# Substitutions in a nanobody against a Bacteroidota small protein

The target is a putative small protein from Bacteroidota.

Target sequence: MNNTQKIVSVELPSDILLALNSNEAELKSHIKISLALRLFQQQKLTLGKAAQLAGVSRLNFEKLLAENGIPISHLDIDDVYSDSEKLL

Starting nanobody, numbered sequentially along the chain: QVQLQESGGGLVQAGGSLRLSCAASERNFSILPMGWYRQAPGKEREFVATITPSGSIDYADSVKGRFTISRDNAKNTVYLQMNSLKPEDTAVYYCAAKRFGLSGFSEYWGQGTQVTVSS

Modelled complex:
Amino acid sequence: MNNTQKIVSVELPSDILLALNSNEAELKSHIKISLALRLFQQQKLTLGKAAQLAGVSRLNFEKLLAENGIPISHLDIDDVYSDSEKLL
Amino acid sequence: QVQLQESGGGLVQAGGSLRLSCAASERNFSILPMGWYRQAPGKEREFVATITPSGSIDYADSVKGRFTISRDNAKNTVYLQMNSLKPEDTAVYYCAAKRFGLSGFSEYWGQGTQVTVSS
């Protein structure tokens, strides 16, 4: 079974974890979530792809969008199930 | 506003085990990075363990192999299973939640639970 992950290495200041009072797992999560939110907001990623980038479920990504004031106002082709919800 | 309440602390003999719990009052618990920190008398608060929304986990070197962090999103609860306890583990243990946003970063802390390990 092939690895579906791509590793992108980024050098950061050696004291970044101390400055953020954080740890590696939290920093990685913050990077992926922040990038996913930004790219979705800029309409560069579908909802499904942004959730995948963030490393969370689609439902949890929707919660993240709501907490950050980002509307879910466009349809993505990956959101076939959500098309039935537009019968409102 | 995330409210956190730790429980499960107490007195235990060296080599023993304890399980800490932290209940969160938060609608969106599943998207919060959760962690445990501890502070011994006269020392600075130090990182112990964290678990992220994606399930990634990190531990301080001093507790690796002895402590296990886990979470139950259905119960809005994070746990710290502490095995092979040492007197050096004696501290007040704090539960923490961190909220990341595009416009800010917030930290929430519980009031702490005392863990005392006797020799």
């Amino acid at each position: 079974m092939n690895n579906t992950q791509k590793i992108v290495s980024v050098e950061l200041p050696s004291d970044i974890l101390l400055a953020l009072n954080s740890n590696e797992a939290e920093l990685k999560s913050h990077i992926k979530i922040s990038l996913a939110l930004r790219l979705f907001q800029q309409q560069k990623l579908t909802l499904g792809k942004a959730a995948q980038l963030a490393g969370v479920s689609r439902l949890n990504f929707e919660k993240l969008l709501a907490e950050n004031g980002i509307p879910i106002s466009h349809l993505d082709i990956d959101d076939v199930y959500s098309d039935s919800e537009k019968l409102l | 506003q995330v409210q956190l309440q730790e429980s499960g602390g107490g007195l235990v003999q060296a080599g023993g085990s304890l399980r800490l719990s932290c209940a969160a009052s938060e609608r969106n618990f599943s998207i919060l990075p959760m962690g445990w920190y501890r502070q011994a008398p006269g020392k600075e608060r130090e990182f112990v363990a964290t678990i992220t929304p994606s399930g990634s986990i990190d531990y301080a070197d001093s507790v690796k192999g002895r402590f296990t962090i886990s979470r139950d999103n259905a119960k809005n609860t994070v746990y710290l299973q502490m095995n092979s306890l040492k007197p050096e583990d004696t501290a007040v243990y704090y539960c923490a939640a961190k909220r990341f946003g595009l416009s800010g970063f917030s930290e929430y802390w519980g009031q702490g639970t005392q863990v005392t390990v006797s020799s």

Every structure and outcome here is a computed prediction, and no binding has been measured.

## 1. T50H + L102M

T50H + L102M makes the modelled interaction weaker. In the parent sequence, T50 in CDR2 touches target N23 and hydrogen-bonds to target E26, while L102 in CDR3 rests against target L37. The variant has no reliable pose, so it is unclear which site suffers. The starting nanobody remains the parent sequence.

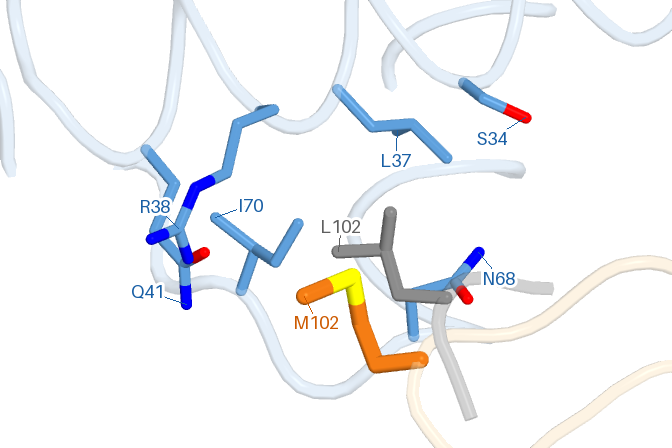
L102M near target S34, L37, R38 and N68, with the old side chain gray, the new one orange and target residues blue. The close-ups each come from a single predicted structure, whose polar contacts are dashed; the text counts only contacts that most of the models share.

## 2. I31E + E107S

With I31E + E107S, the modelled interaction gets much weaker. I31 in CDR1 normally nestles against a target helix at N60, K63, L64 and E67, whereas binder E107 only grazes the target. No dependable pose emerges. A negative charge beside the target's nonpolar L64 and acidic E67 is a plausible cause, although the pair does not isolate it.

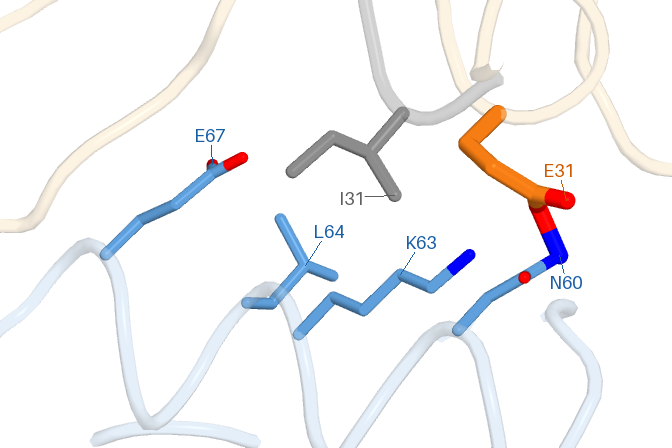
I31E beside target N60, K63, L64 and E67.

## 3. T50K + K98T

T50K + K98T greatly weakens the modelled interaction. Both original residues engage target E26, T50 through a hydrogen bond and K98 through a salt bridge. K98, in CDR3, also bonds to the backbone of target N21. Moving the positive charge to position 50 apparently cannot replace this arrangement, though the new pose is too uncertain to interpret.

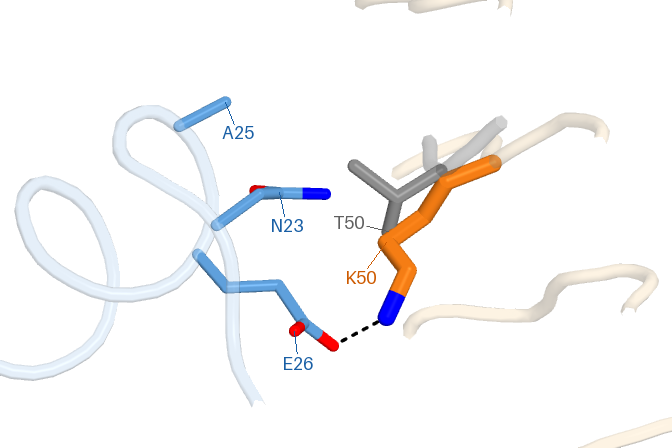
T50K beside target N23, A25 and E26.

## 4. S54Q

The modelled interaction gets stronger with S54Q. Serine at this CDR2 position lies against target G55. Glutamine keeps that contact, reaches target S29 and V56, and hydrogen-bonds to S29 and the backbone of target A54. Its extra length seems to bring a polar tip within reach of these partners. Q54 joins the parent sequence.

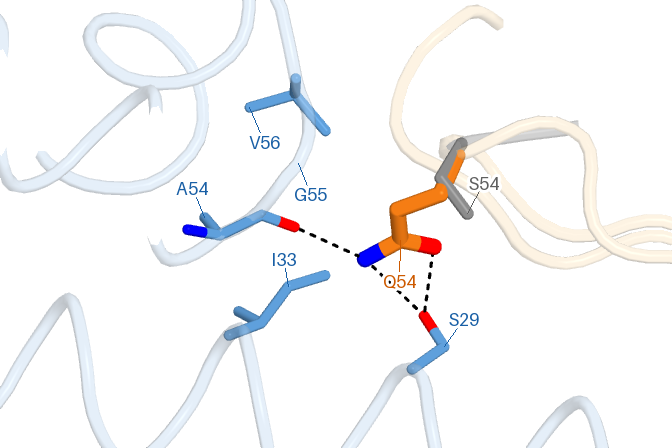
S54Q among target S29, A54, G55 and V56.

## 5. F100K + G101T

F100K + G101T leaves the modelled interaction far weaker. In the parent's CDR3, F100 leans on target H30 and G101 skims target N68. The variant cannot be placed with confidence. Trading a ring for a flexible, charged chain may hurt, as may losing glycine's backbone freedom.

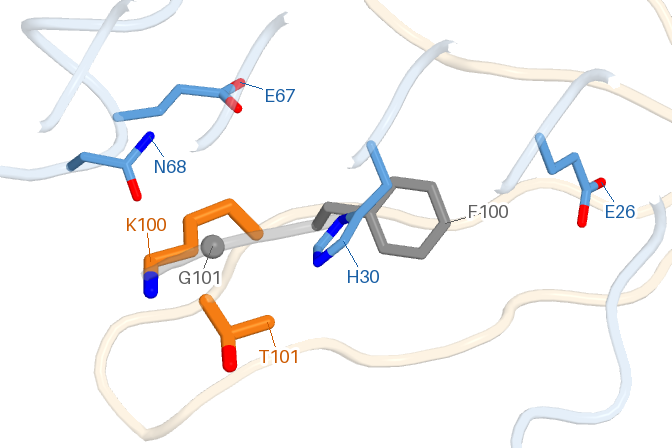
F100K + G101T laid onto the parent's pose, near target E26, H30, E67 and N68.

## 6. N28D

N28D weakens the modelled interaction. N28 in CDR1 touches target K63 and hydrogen-bonds to target E67, but aspartate keeps only the K63 contact. The likely reason is that it lacks asparagine's hydrogen-bond donor and repels the glutamate.

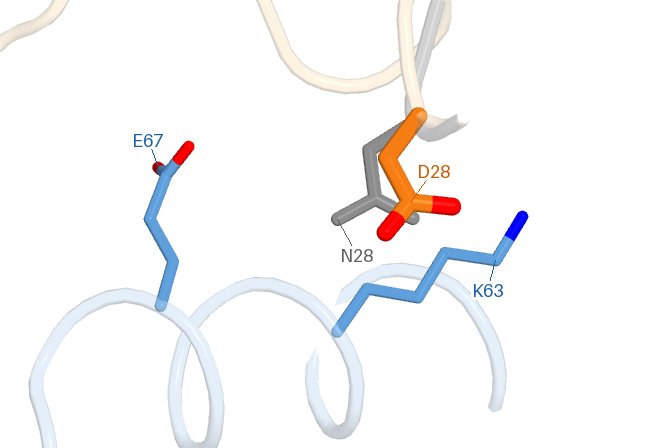
N28D next to target K63 and E67.

## 7. T52V + F100H

Together, T52V + F100H strengthen the modelled interaction. V52 in CDR2 retains threonine's contacts with target A25 and S29 and adds target E26. H100 keeps a ring against target H30 and now hydrogen-bonds to it, while binder L102 gains contact with target S34. Either substitution could be responsible, and both are carried forward.

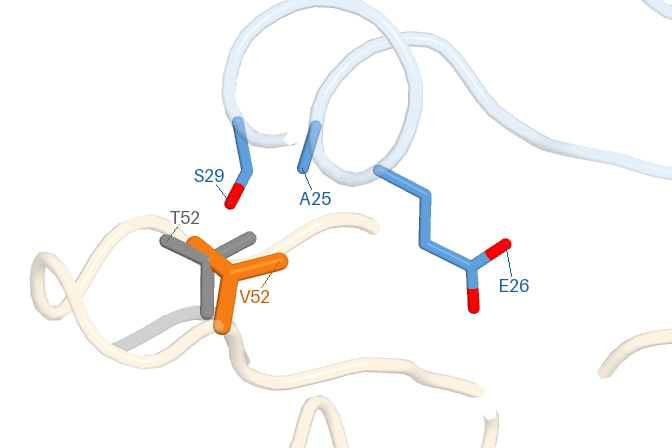
T52V against target A25, E26 and S29.

## 8. N28Q + P53L

A much weaker modelled interaction follows N28Q + P53L. Q28 loses the hydrogen bond to target E67. L53 reaches target I33 and L64 where proline made little contact, but binder Q54 loses target V56, and binder D58 loses its bond to the backbone of target E24. Replacing proline may reshape CDR2, though the two effects cannot be separated.

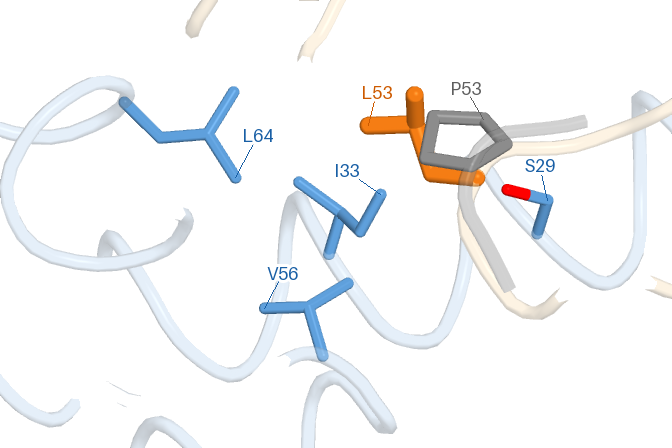
P53L near target S29, I33, V56 and L64.

## 9. I31Y

I31Y makes the modelled interaction much weaker. Tyrosine touches the same helical patch as isoleucine and even hydrogen-bonds to target E67. However, binder N28 loses both its own bond to E67 and its contact with target K63, suggesting that the larger ring displaces a neighbouring part of CDR1.

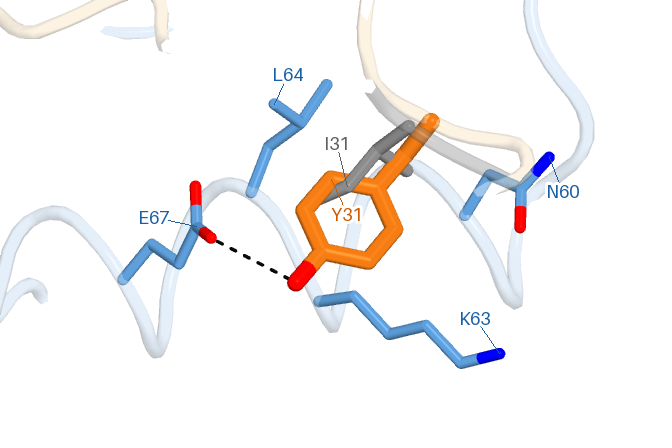
I31Y against target N60, K63, L64 and E67.

## 10. T50Y

With T50Y, the modelled interaction gets weaker. Tyrosine still meets target N23 and E26 but lacks threonine's hydrogen bond to E26, and binder V52 loses contact with that glutamate. Both side chains carry a hydroxyl, but tyrosine probably holds it too far out.

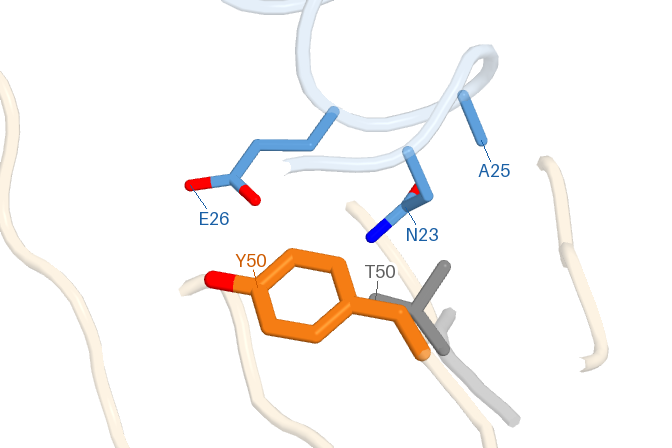
T50Y near target N23, A25 and E26.

## 11. I57D

I57D leaves the modelled interaction essentially unchanged. Either side chain at this CDR2 position only brushes target A25, which may explain why a new charge is tolerated despite some shifted contacts at binder D58. The parent sequence keeps I57.

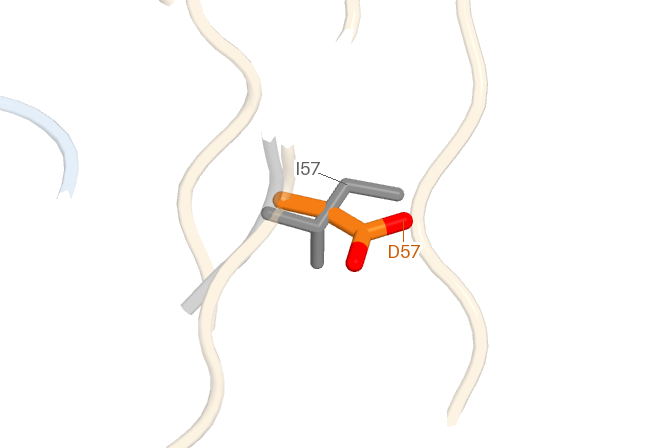
I57D, with no target residue close enough to draw.

## 12. L102H

The modelled interaction holds about steady with L102H. Leucine touches target S34 and L37, and its backbone hydrogen-bonds to target N68. Histidine gives these up and lies against N68 instead, which may compensate. The substitution is not kept.

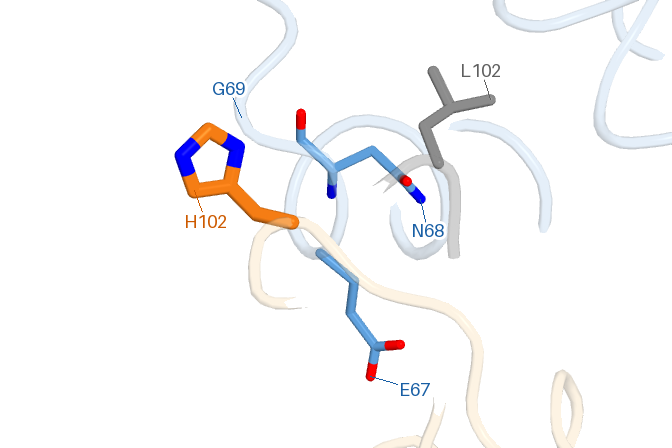
L102H near target E67, N68 and G69, with the parent laid onto the variant's pose.

## 13. Q54T

Q54T sharply weakens the modelled interaction. Threonine retains only the contact with target G55, losing target V56 and the hydrogen bonds to target S29 and A54. It is polar, but seemingly too short to do glutamine's job.

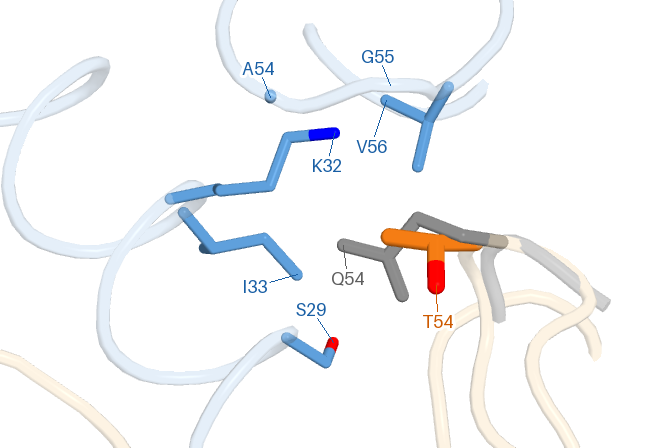
Q54T among target S29, A54, G55 and V56.

## 14. N28I + P53S

For N28I + P53S, the modelled interaction is far weaker. I28 touches target E67 but cannot make asparagine's hydrogen bond, and it loses target K63. S53, like proline, scarcely reaches the target. The missing bond, a looser CDR2 or both could account for the drop.

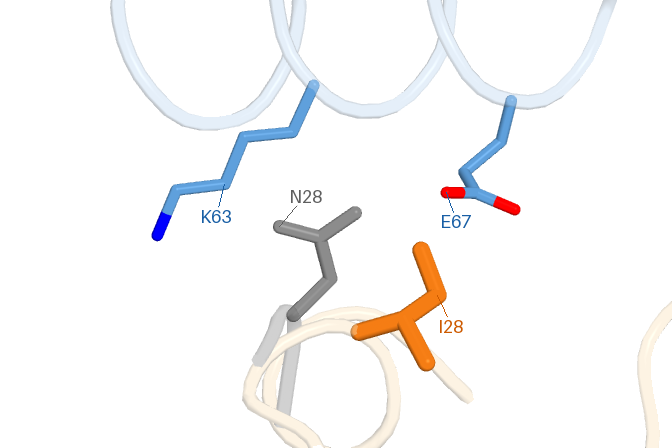
N28I next to target K63 and E67.

## 15. I31M + R99H

I31M + R99H gives a much weaker modelled interaction. M31 keeps target N60 and L64 but trades K63 and E67 for V56. In CDR3, H99 replaces arginine's salt bridge to target E67 with a hydrogen bond. Binder N28 and S30 also lose their bonds to target E67 and K63, respectively. The hold on this helix appears to loosen, though neither substitution can be singled out.

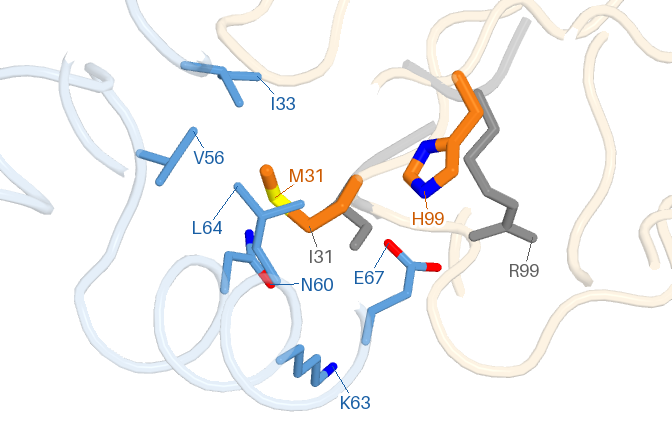
I31M + R99H near target V56, N60, K63, L64 and E67.

## 16. Q54S

Q54S, a return to the starting residue, makes the modelled interaction weaker. Serine again touches just target G55, without glutamine's hydrogen bonds, and binder T50 loses its bond to target E26. This mirrors variant 4 and supports the value of a long, polar side chain here.

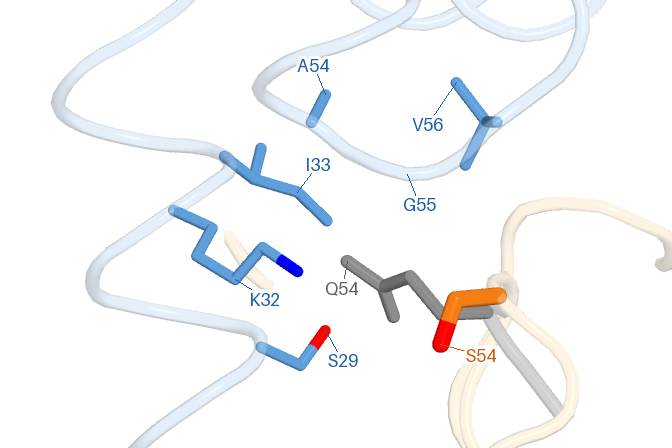
Q54S beside target S29, A54, G55 and V56.

## 17. Q54I

The modelled interaction gets much weaker with Q54I. Isoleucine fits against target S29, I33, G55 and V56, but its side chain cannot form glutamine's hydrogen bonds. Binder N28 also loses its bond to target E67. Covering this patch is apparently no substitute for pairing with its polar groups.

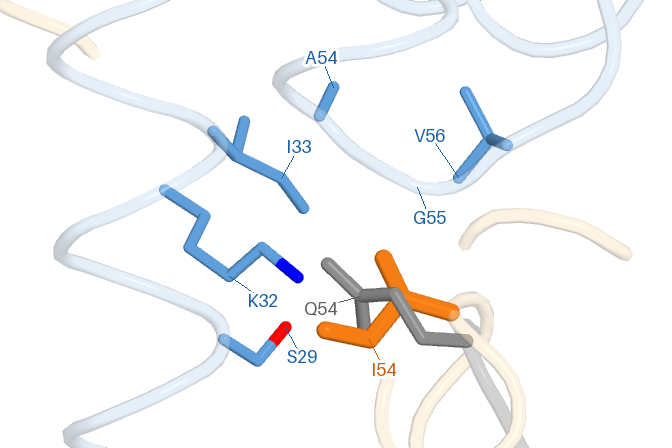
Q54I against target S29, I33, G55 and V56.

## 18. S56W

S56W makes the modelled interaction stronger. Serine at this CDR2 position hardly reaches target A25, whereas tryptophan lies across target K28, S29 and K32. Its broad ring plausibly suits the long hydrocarbon stems of these lysines, which sit a helical turn apart. W56 is kept.

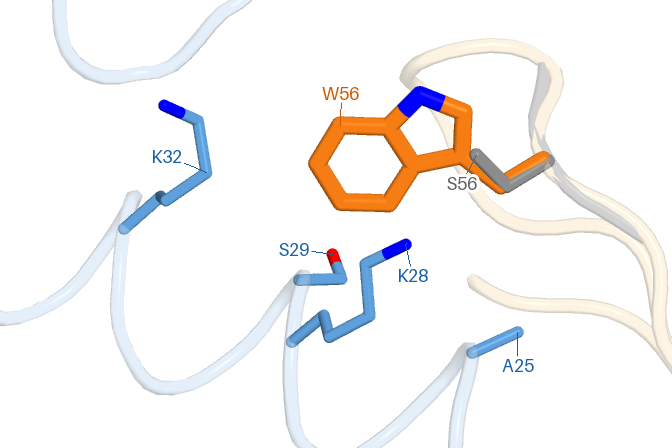
S56W near target A25, K28, S29 and K32.

## What this target wants from a binder

The best design carries T52V + Q54 in place of S54 + S56W + F100H, and its modelled interaction is far stronger than that of the starting nanobody.

Final sequence: QVQLQESGGGLVQAGGSLRLSCAASERNFSILPMGWYRQAPGKEREFVATIVPQGWIDYADSVKGRFTISRDNAKNTVYLQMNSLKPEDTAVYYCAAKRHGLSGFSEYWGQGTQVTVSS

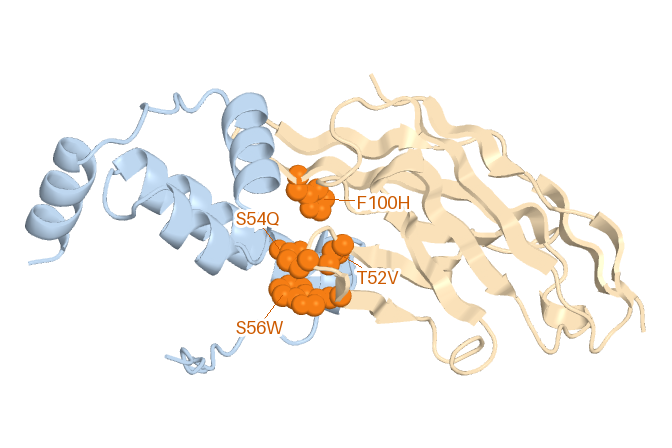
The final complex, with the target pale blue, the binder pale orange and the side chains that differ from the start as orange spheres.

Along the target helix from N60 to N68, the predictions favor a compact hydrophobic residue, binder I31, surrounded by polar partners. Binder N28 donates a hydrogen bond to target E67, binder R99 pairs with that glutamate's charge, and binder S30 bonds to target N60 and K63.

Around target N23 to K32, they favor a small hydroxyl-bearing side chain at binder position 50, a long amide at 54 that also reaches the backbone of target A54, and a broad aromatic ring at 56. Binder V52 and H100 are favored as a pair, and binder K98 bonds to the backbone of target N21. Binder positions 57 and 102 look more forgiving, accepting aspartate and histidine, respectively.

The predictions argue against an acid at binder position 28, tyrosine's bulk at 31 or 50, and short or purely hydrophobic side chains at 54. They also suggest checking what each new contact costs elsewhere, since several variants gain one, lose an existing hydrogen bond and end up with a weaker modelled interaction.